Q: What surface does the nanobody cover on this target, a type II toxin-antitoxin system RelE/ParE family toxin from Lachnospiraceae?

Target: MNYKIVYSPVAVADMGQAWDEIYEASVDFDIADNYIADLRAKLKTVSKCPKTGERLYYEGIFTGIYYVSHKKYSAFYRIRDGRIEVGRVLYNRSEHISIVIKSMDEE

Starting nanobody: QVQLVESGGALVQPGGSLRLSCAASGFTISEAHSRWYRQAPGKEREWVAGMGLSGSYTSYEDSVKGRFTISRDDARNTVYLQMNSLKPEDTAVYYCNVRYEGNYWGQGTQVTVSS

Modelled complex:
Amino acid sequence: MNYKIVYSPVAVADMGQAWDEIYEASVDFDIADNYIADLRAKLKTVSKCPKTGERLYYEGIFTGIYYVSHKKYSAFYRIRDGRIEVGRVLYNRSEHISIVIKSMDEE
Amino acid sequence: QVQLVESGGALVQPGGSLRLSCAASGFTISEAHSRWYRQAPGKEREWVAGMGLSGSYTSYEDSVKGRFTISRDDARNTVYLQMNSLKPEDTAVYYCNVRYEGNYWGQGTQVTVSS
Repeated sequence: MNYKIVYSPVAVADMGQAWDEIYEASVDFDIADNYIADLRAKLKTVSKCPKTGERLYYEGIFTGIYYVSHKKYSAFYRIRDGRIEVGRVLYNRSEHISIVIKSMDEE
Repeated sequence: QVQLVESGGALVQPGGSLRLSCAASGFTISEAHSRWYRQAPGKEREWVAGMGLSGSYTSYEDSVKGRFTISRDDARNTVYLQMNSLKPEDTAVYYCNVRYEGNYWGQGTQVTVSS
């Protein structure tokens, strides 16, 4: 049974920005489309077994946030109530770890 | 279940205008990659126009640039193709395509440009 994938409004905006950044670098609609599609496909794959995603650690402690990556972008999610809740989609940078944790905090 | 329903195809004279609509259900259109394709009789389906995920970027096949405009209305969950200065060679079945969790197609809408 596949978990449903739900994107937060922030995650939707993040994917749009990622698409734009990839297009600006490549100047190719198909490269940008395929890049985001491949990231979404990795989310679909893990939705079958959501705990198989990469685990996000902060200072050696598991944050409860999982992620999948395609090339230079990662999609960060929590597992709740039979759903994968995607909270952020960000370029792979070390400074984004605190942003992910802060923005995906339950409050 | 994802559904796409195209509408707005008609018979028009050369130089006329049409607006095609693609109403989406089962998902949010802003989460998908929206494109228009067309297929003329006896030809392969060809890409016509595409819109980036955020809506900030659009691209068009050379033969339609300056005549066709892709747009999206997120409140109505609908993608549009505004077609101006229509030519007989634009005659085709026009298909809406979205890439979301999979690759989804509408049933198509017939556009005929004939004097």

A: A mostly helical face, mixing aromatic and charged side chains. All structures and binding outcomes here are computed, not measured. Numbering runs sequentially along each chain, without an antibody scheme.

Q: The start is our reference, and each trial modifies the best design so far. What do G52S and L53K do in CDR2?

A: Predicted binding is weaker. Neither this variant nor the start is placed reliably on the target, so contacts cannot explain it.

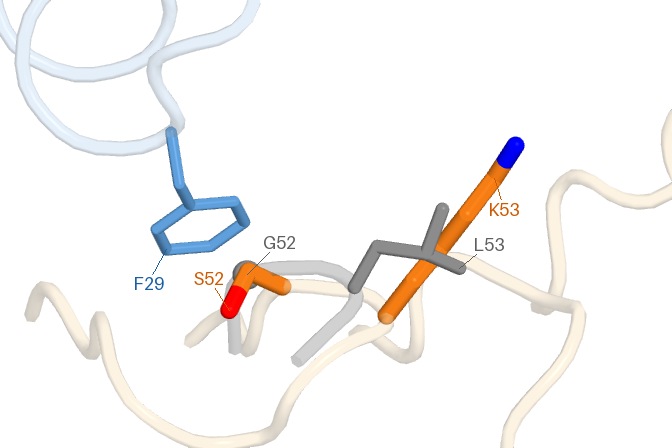
G52S and L53K near target Phe29, with the old binder overlaid on the new pose; old side chains are gray, new ones orange and target residues blue. Dashes in these pictures mark polar contacts in a single prediction; the description keeps to bonds found in a majority of the models.

Q: What about S54N, also in CDR2?

A: It is predicted to destabilize the complex. The slightly longer polar side chain leaves the pose uncertain and the cause unclear.

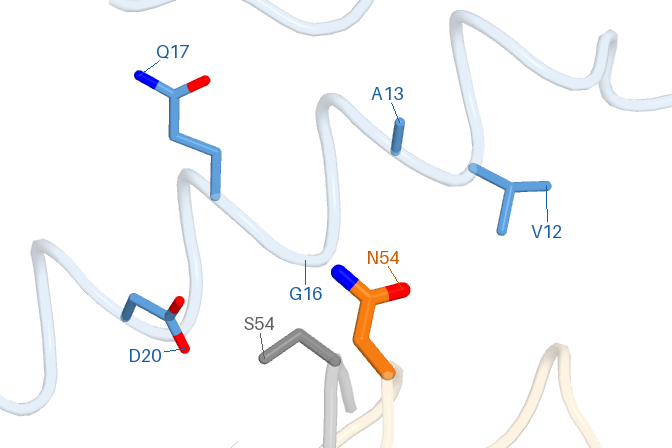
S54N beside target Val12, Gly16 and Asp20.

Q: And Y100M with E101G, in CDR3?

A: The pair weakens predicted binding. An aromatic ring and a negative charge go together, with no dependable pose to show which matters.

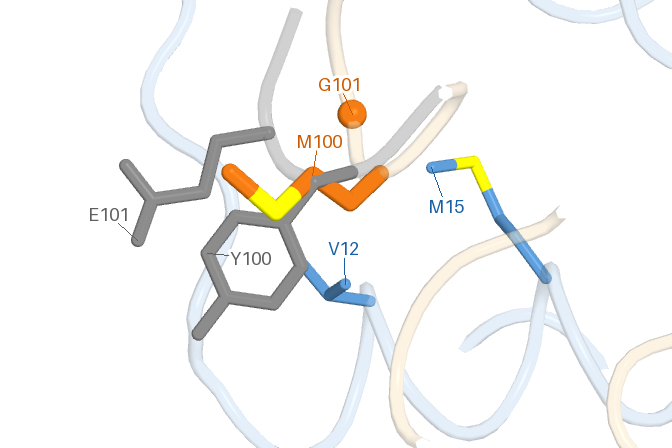
Y100M and E101G near target Val12 and Met15, with the old binder overlaid on the new pose.

Q: How does S59N in CDR2 fare?

A: Predicted binding is essentially unchanged. Asn59 rests against target Phe29, but the start remains the reference.

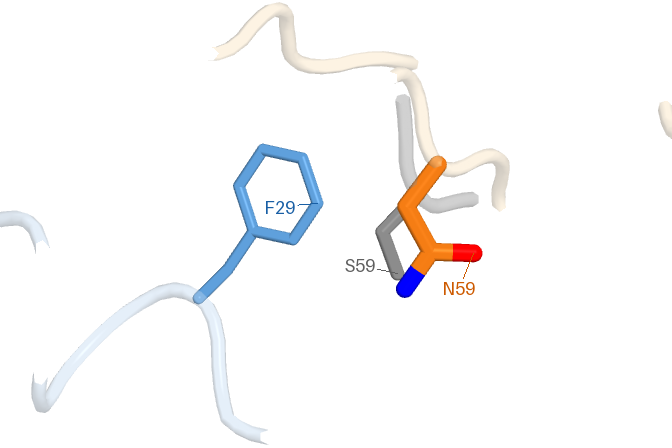
S59N beside target Phe29.

Q: What does G50R do in CDR2?

A: It is predicted to stabilize the complex greatly and becomes the reference. Where glycine had no side chain, arginine lies against target Phe29 and forms a salt bridge with target Asp30. That combination plausibly anchors the previously uncertain pose.

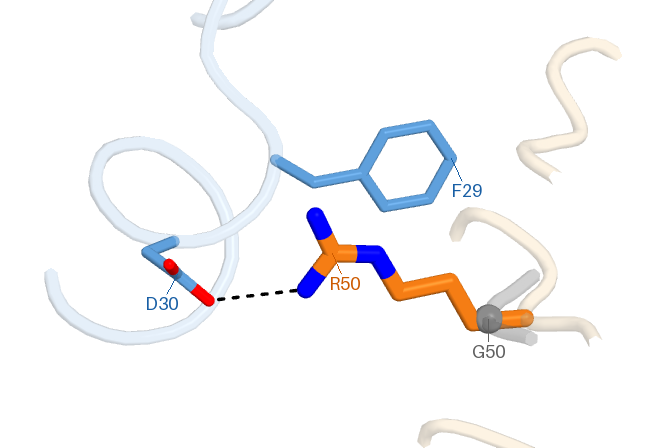
G50R with target Phe29 and Asp30.

Q: And Y57M, in the same loop?

A: Predicted binding is much weaker. Tyr57 contacts target Trp19, Asp20, Tyr23, Glu24 and Phe29, hydrogen bonding to Glu24. Methionine, with no ring or hydroxyl, loses Glu24 and Phe29. New links from binder Ser56 to target Asp20 and binder Glu101 to target Lys44 apparently cannot compensate.

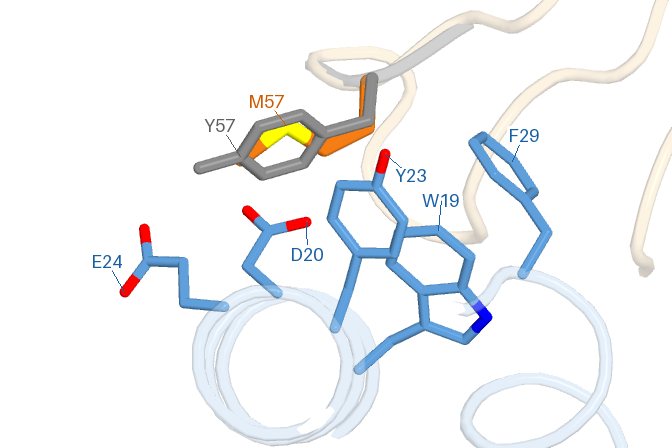
Y57M among target Trp19, Asp20, Tyr23, Glu24 and Phe29.

Q: What happens with L53K alone?

A: The model predicts strong destabilization. Leu53 nestles against target Met15, Gly16 and Trp19, whereas with lysine the pose becomes unreliable. This nonpolar patch probably accommodates a charge poorly.

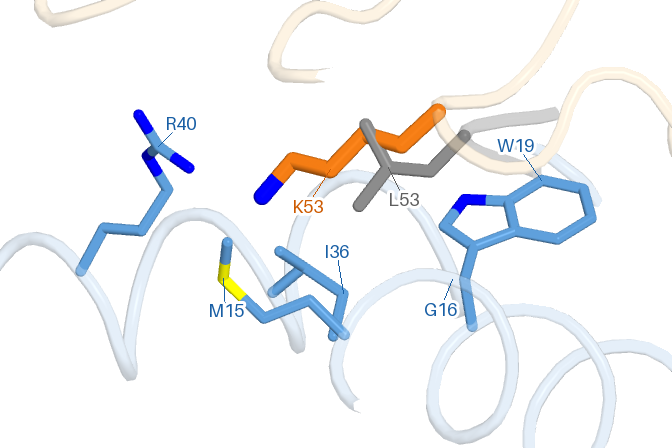
L53K overlaid on the earlier pose, near target Met15, Gly16 and Trp19.

Q: And S56E in CDR2?

A: Predicted binding falls sharply. Ser56 only grazes target Asp20, and the glutamate variant has no trustworthy placement. Repulsion between the two acids is a possible cause.

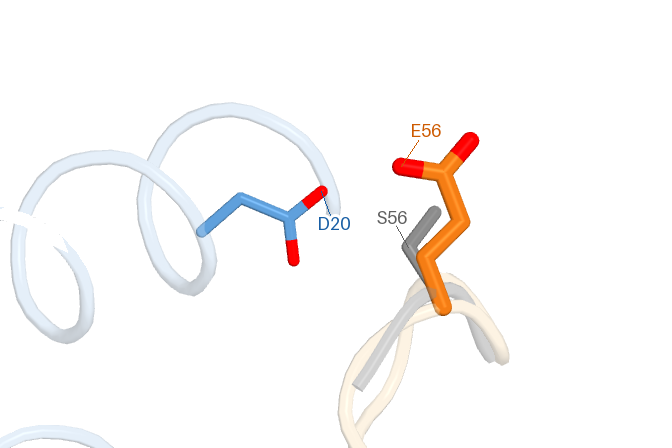
S56E overlaid on the earlier pose, beside target Asp20.

Q: What about S30P in CDR1 together with L53P?

A: Predicted binding is stronger, and both prolines enter the reference. Binder position 30 still skims target Val12, while Pro53 keeps only Trp19 of leucine's partners. Binder Glu31 gains a salt bridge to target Arg40, and binder His33 and Arg99 meet target Phe29 and Asp33, respectively. Binder Arg35 loses its bridge to Asp33, and Tyr57 leaves Phe29. Proline restricts the backbone, so reshaped loops may be responsible, though this trial cannot apportion credit.

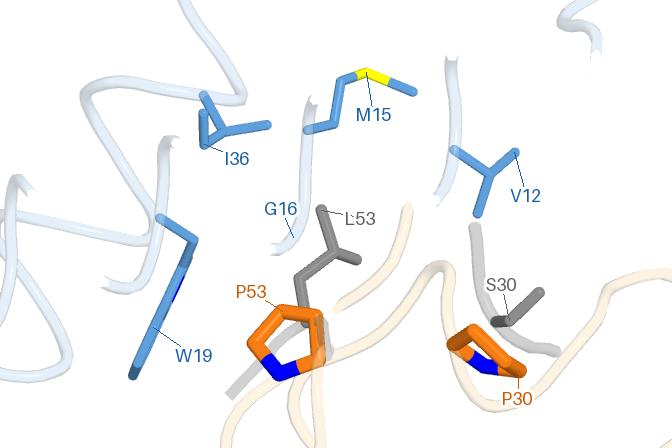
S30P and L53P near target Val12, Met15, Gly16 and Trp19.

Q: What does the reversal P30S do?

A: It is predicted to destabilize the complex substantially, so Pro30 matters, at least alongside Pro53. Both residues merely brush target Val12, which suggests an effect on loop shape that contacts do not reveal.

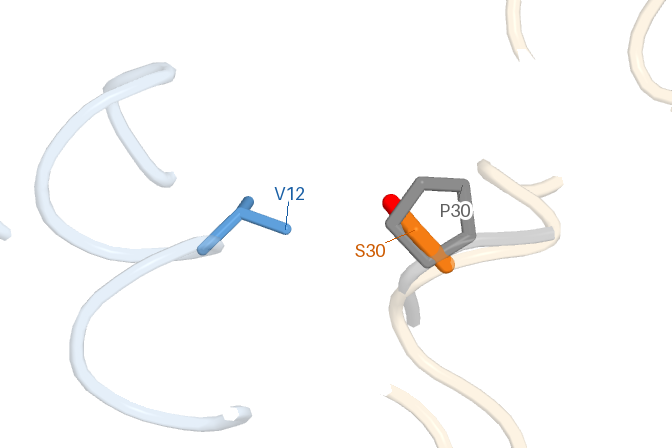
P30S beside target Val12.

Q: And G52S with P53A?

A: Together they give far weaker predicted binding. Ser52 presses against target Trp19, which glycine only grazed, but Ala53 loses proline's hold on that ring. Binder Glu31 also loses its bridge to target Arg40, and binder Ser54 leaves target Gly16. CDR2 may have shifted, and either change could be responsible.

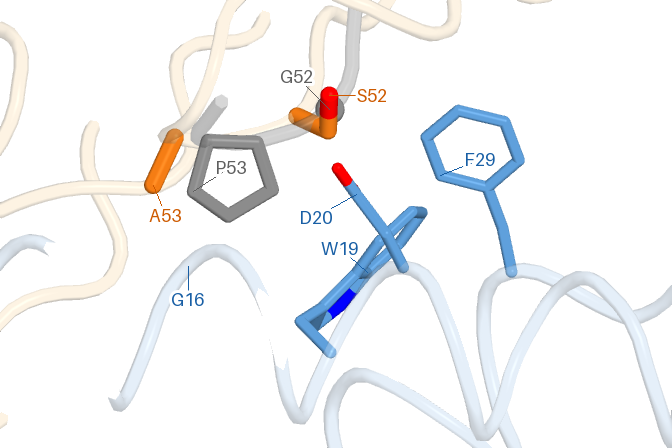
G52S and P53A near target Gly16, Trp19, Asp20 and Phe29.

Q: How does S59W fare?

A: It is predicted to stabilize the complex and joins the reference. Serine reaches only target Phe29, while tryptophan spans Trp19, Tyr23 and Phe29, its broad ring probably suiting this aromatic cluster. Binder Tyr57 gives up Trp19 and Tyr23, binder His33 gains Trp19, and binder Arg35 regains its bridge to target Asp33.

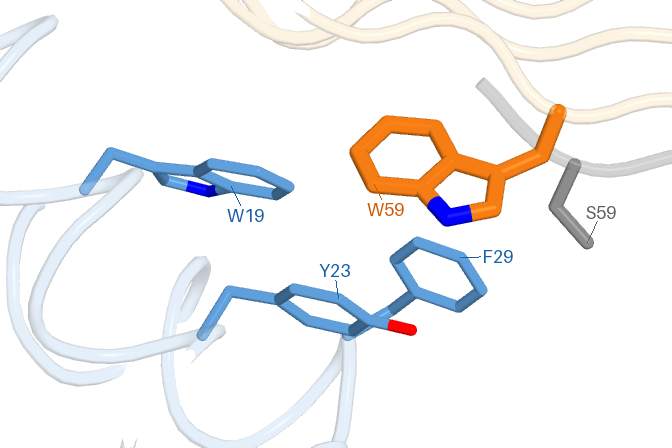
S59W with target Trp19, Tyr23 and Phe29.

Q: What about N103S in CDR3?

A: Predicted binding holds about level, and the reference stands. Neither residue keeps a lasting contact with the target, which may explain the indifference.

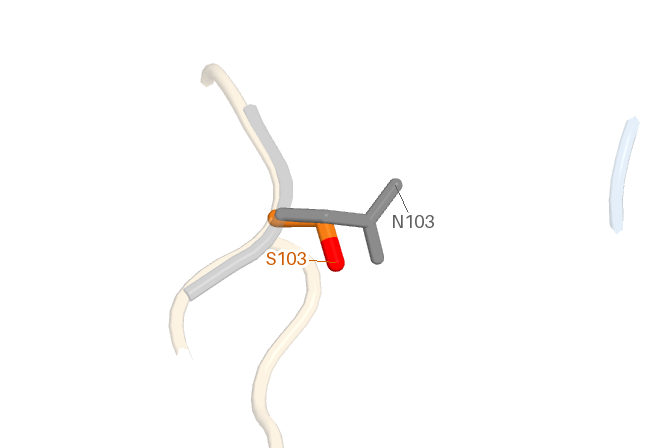
N103S, with no target residue close enough to draw.

Q: And W59F combined with R99W in CDR3?

A: Much weaker binding is predicted. Phe59 keeps the same aromatic partners. Trp99 touches target Ala37 but lacks arginine's contact with target Asp33 and hydrogen bond to Asn34. Binder Glu31 loses its bridge to Arg40, and His33 leaves Trp19 and Phe29. Meanwhile, binder Arg50 gains bridges to target Asp30 and Asp33, and Pro53 meets Gly16. Losing Arg99's polar partners may be the main cost, but neither change is isolated.

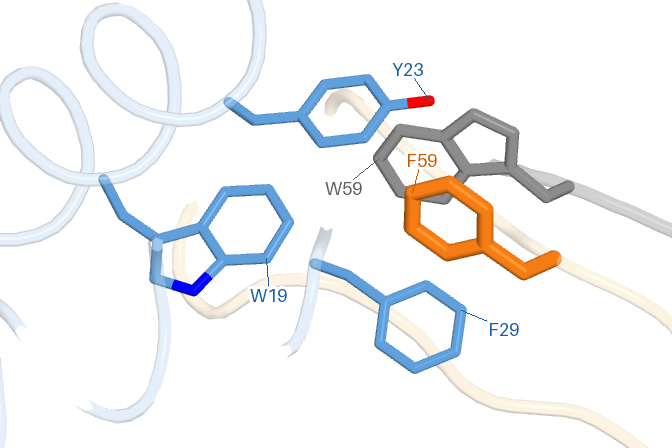
W59F with target Trp19, Tyr23 and Phe29.

Q: What does S56K do?

A: It leaves predicted binding about the same, so Ser56 stays. Lysine, like serine, only skims target Asp20, and the opposite charges form no salt bridge.

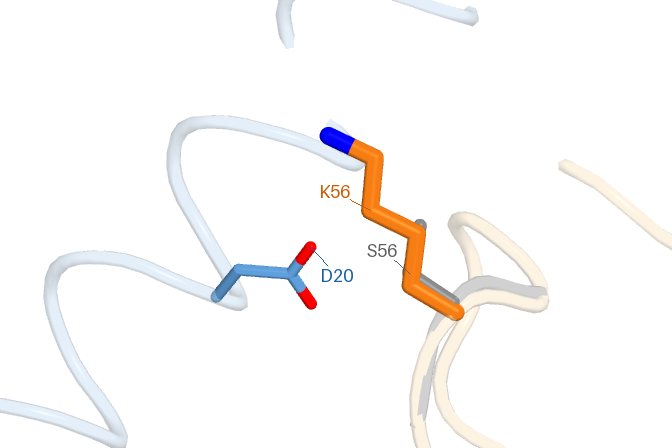
S56K beside target Asp20.

Q: And E31M in CDR1?

A: The change is predicted to destabilize the complex. Methionine keeps target Val12 and adds Tyr7 and Met15, but the salt bridge to target Arg40 gives way to a backbone hydrogen bond. Binder Arg35 also loses its bridge to target Asp33. The charge pairs seem worth more than the added nonpolar contact.

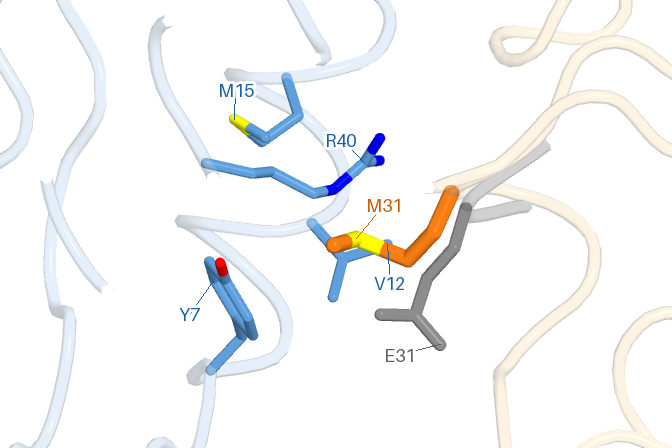
E31M among target Tyr7, Val12, Met15 and Arg40.

Q: Which design is best overall?

A: The one carrying S30P, G50R, L53P and S59W. Its predicted binding is far stronger than the start's, with a confidently modelled interface.

Final nanobody: QVQLVESGGALVQPGGSLRLSCAASGFTIPEAHSRWYRQAPGKEREWVARMGPSGSYTWYEDSVKGRFTISRDDARNTVYLQMNSLKPEDTAVYYCNVRYEGNYWGQGTQVTVSS

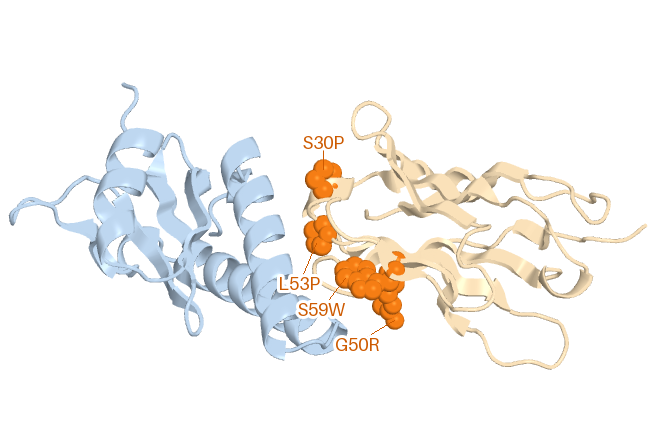
The final complex, with the target pale blue, the binder pale orange and side chains differing from the start as orange spheres.

Q: What does this target want from a binder?

A: The predictions favor covering its aromatic cluster of Trp19, Tyr23 and Phe29. Binder Trp59 spans all three, supported by Pro53 on Trp19, His33 on Trp19 and Phe29, and Arg50 on Phe29. Arg50's bridge to target Asp30 is absent from the final model.

Around that cluster, they favor matched polar partners. Binder Glu31 pairs with target Arg40, Arg35 and His33 with Asp33, Arg99 with Asn34, Ser54 with Asp20, and Tyr57 with Glu24. Binder Tyr100 also lies against Arg40, and proline is preferred at binder position 30, perhaps for loop shape.

They disfavor lysine at binder position 53, glutamate at 56, and methionine replacing Glu31 or Tyr57. Extra contacts alone are a poor guide, particularly when they cost a salt bridge or hydrogen bond.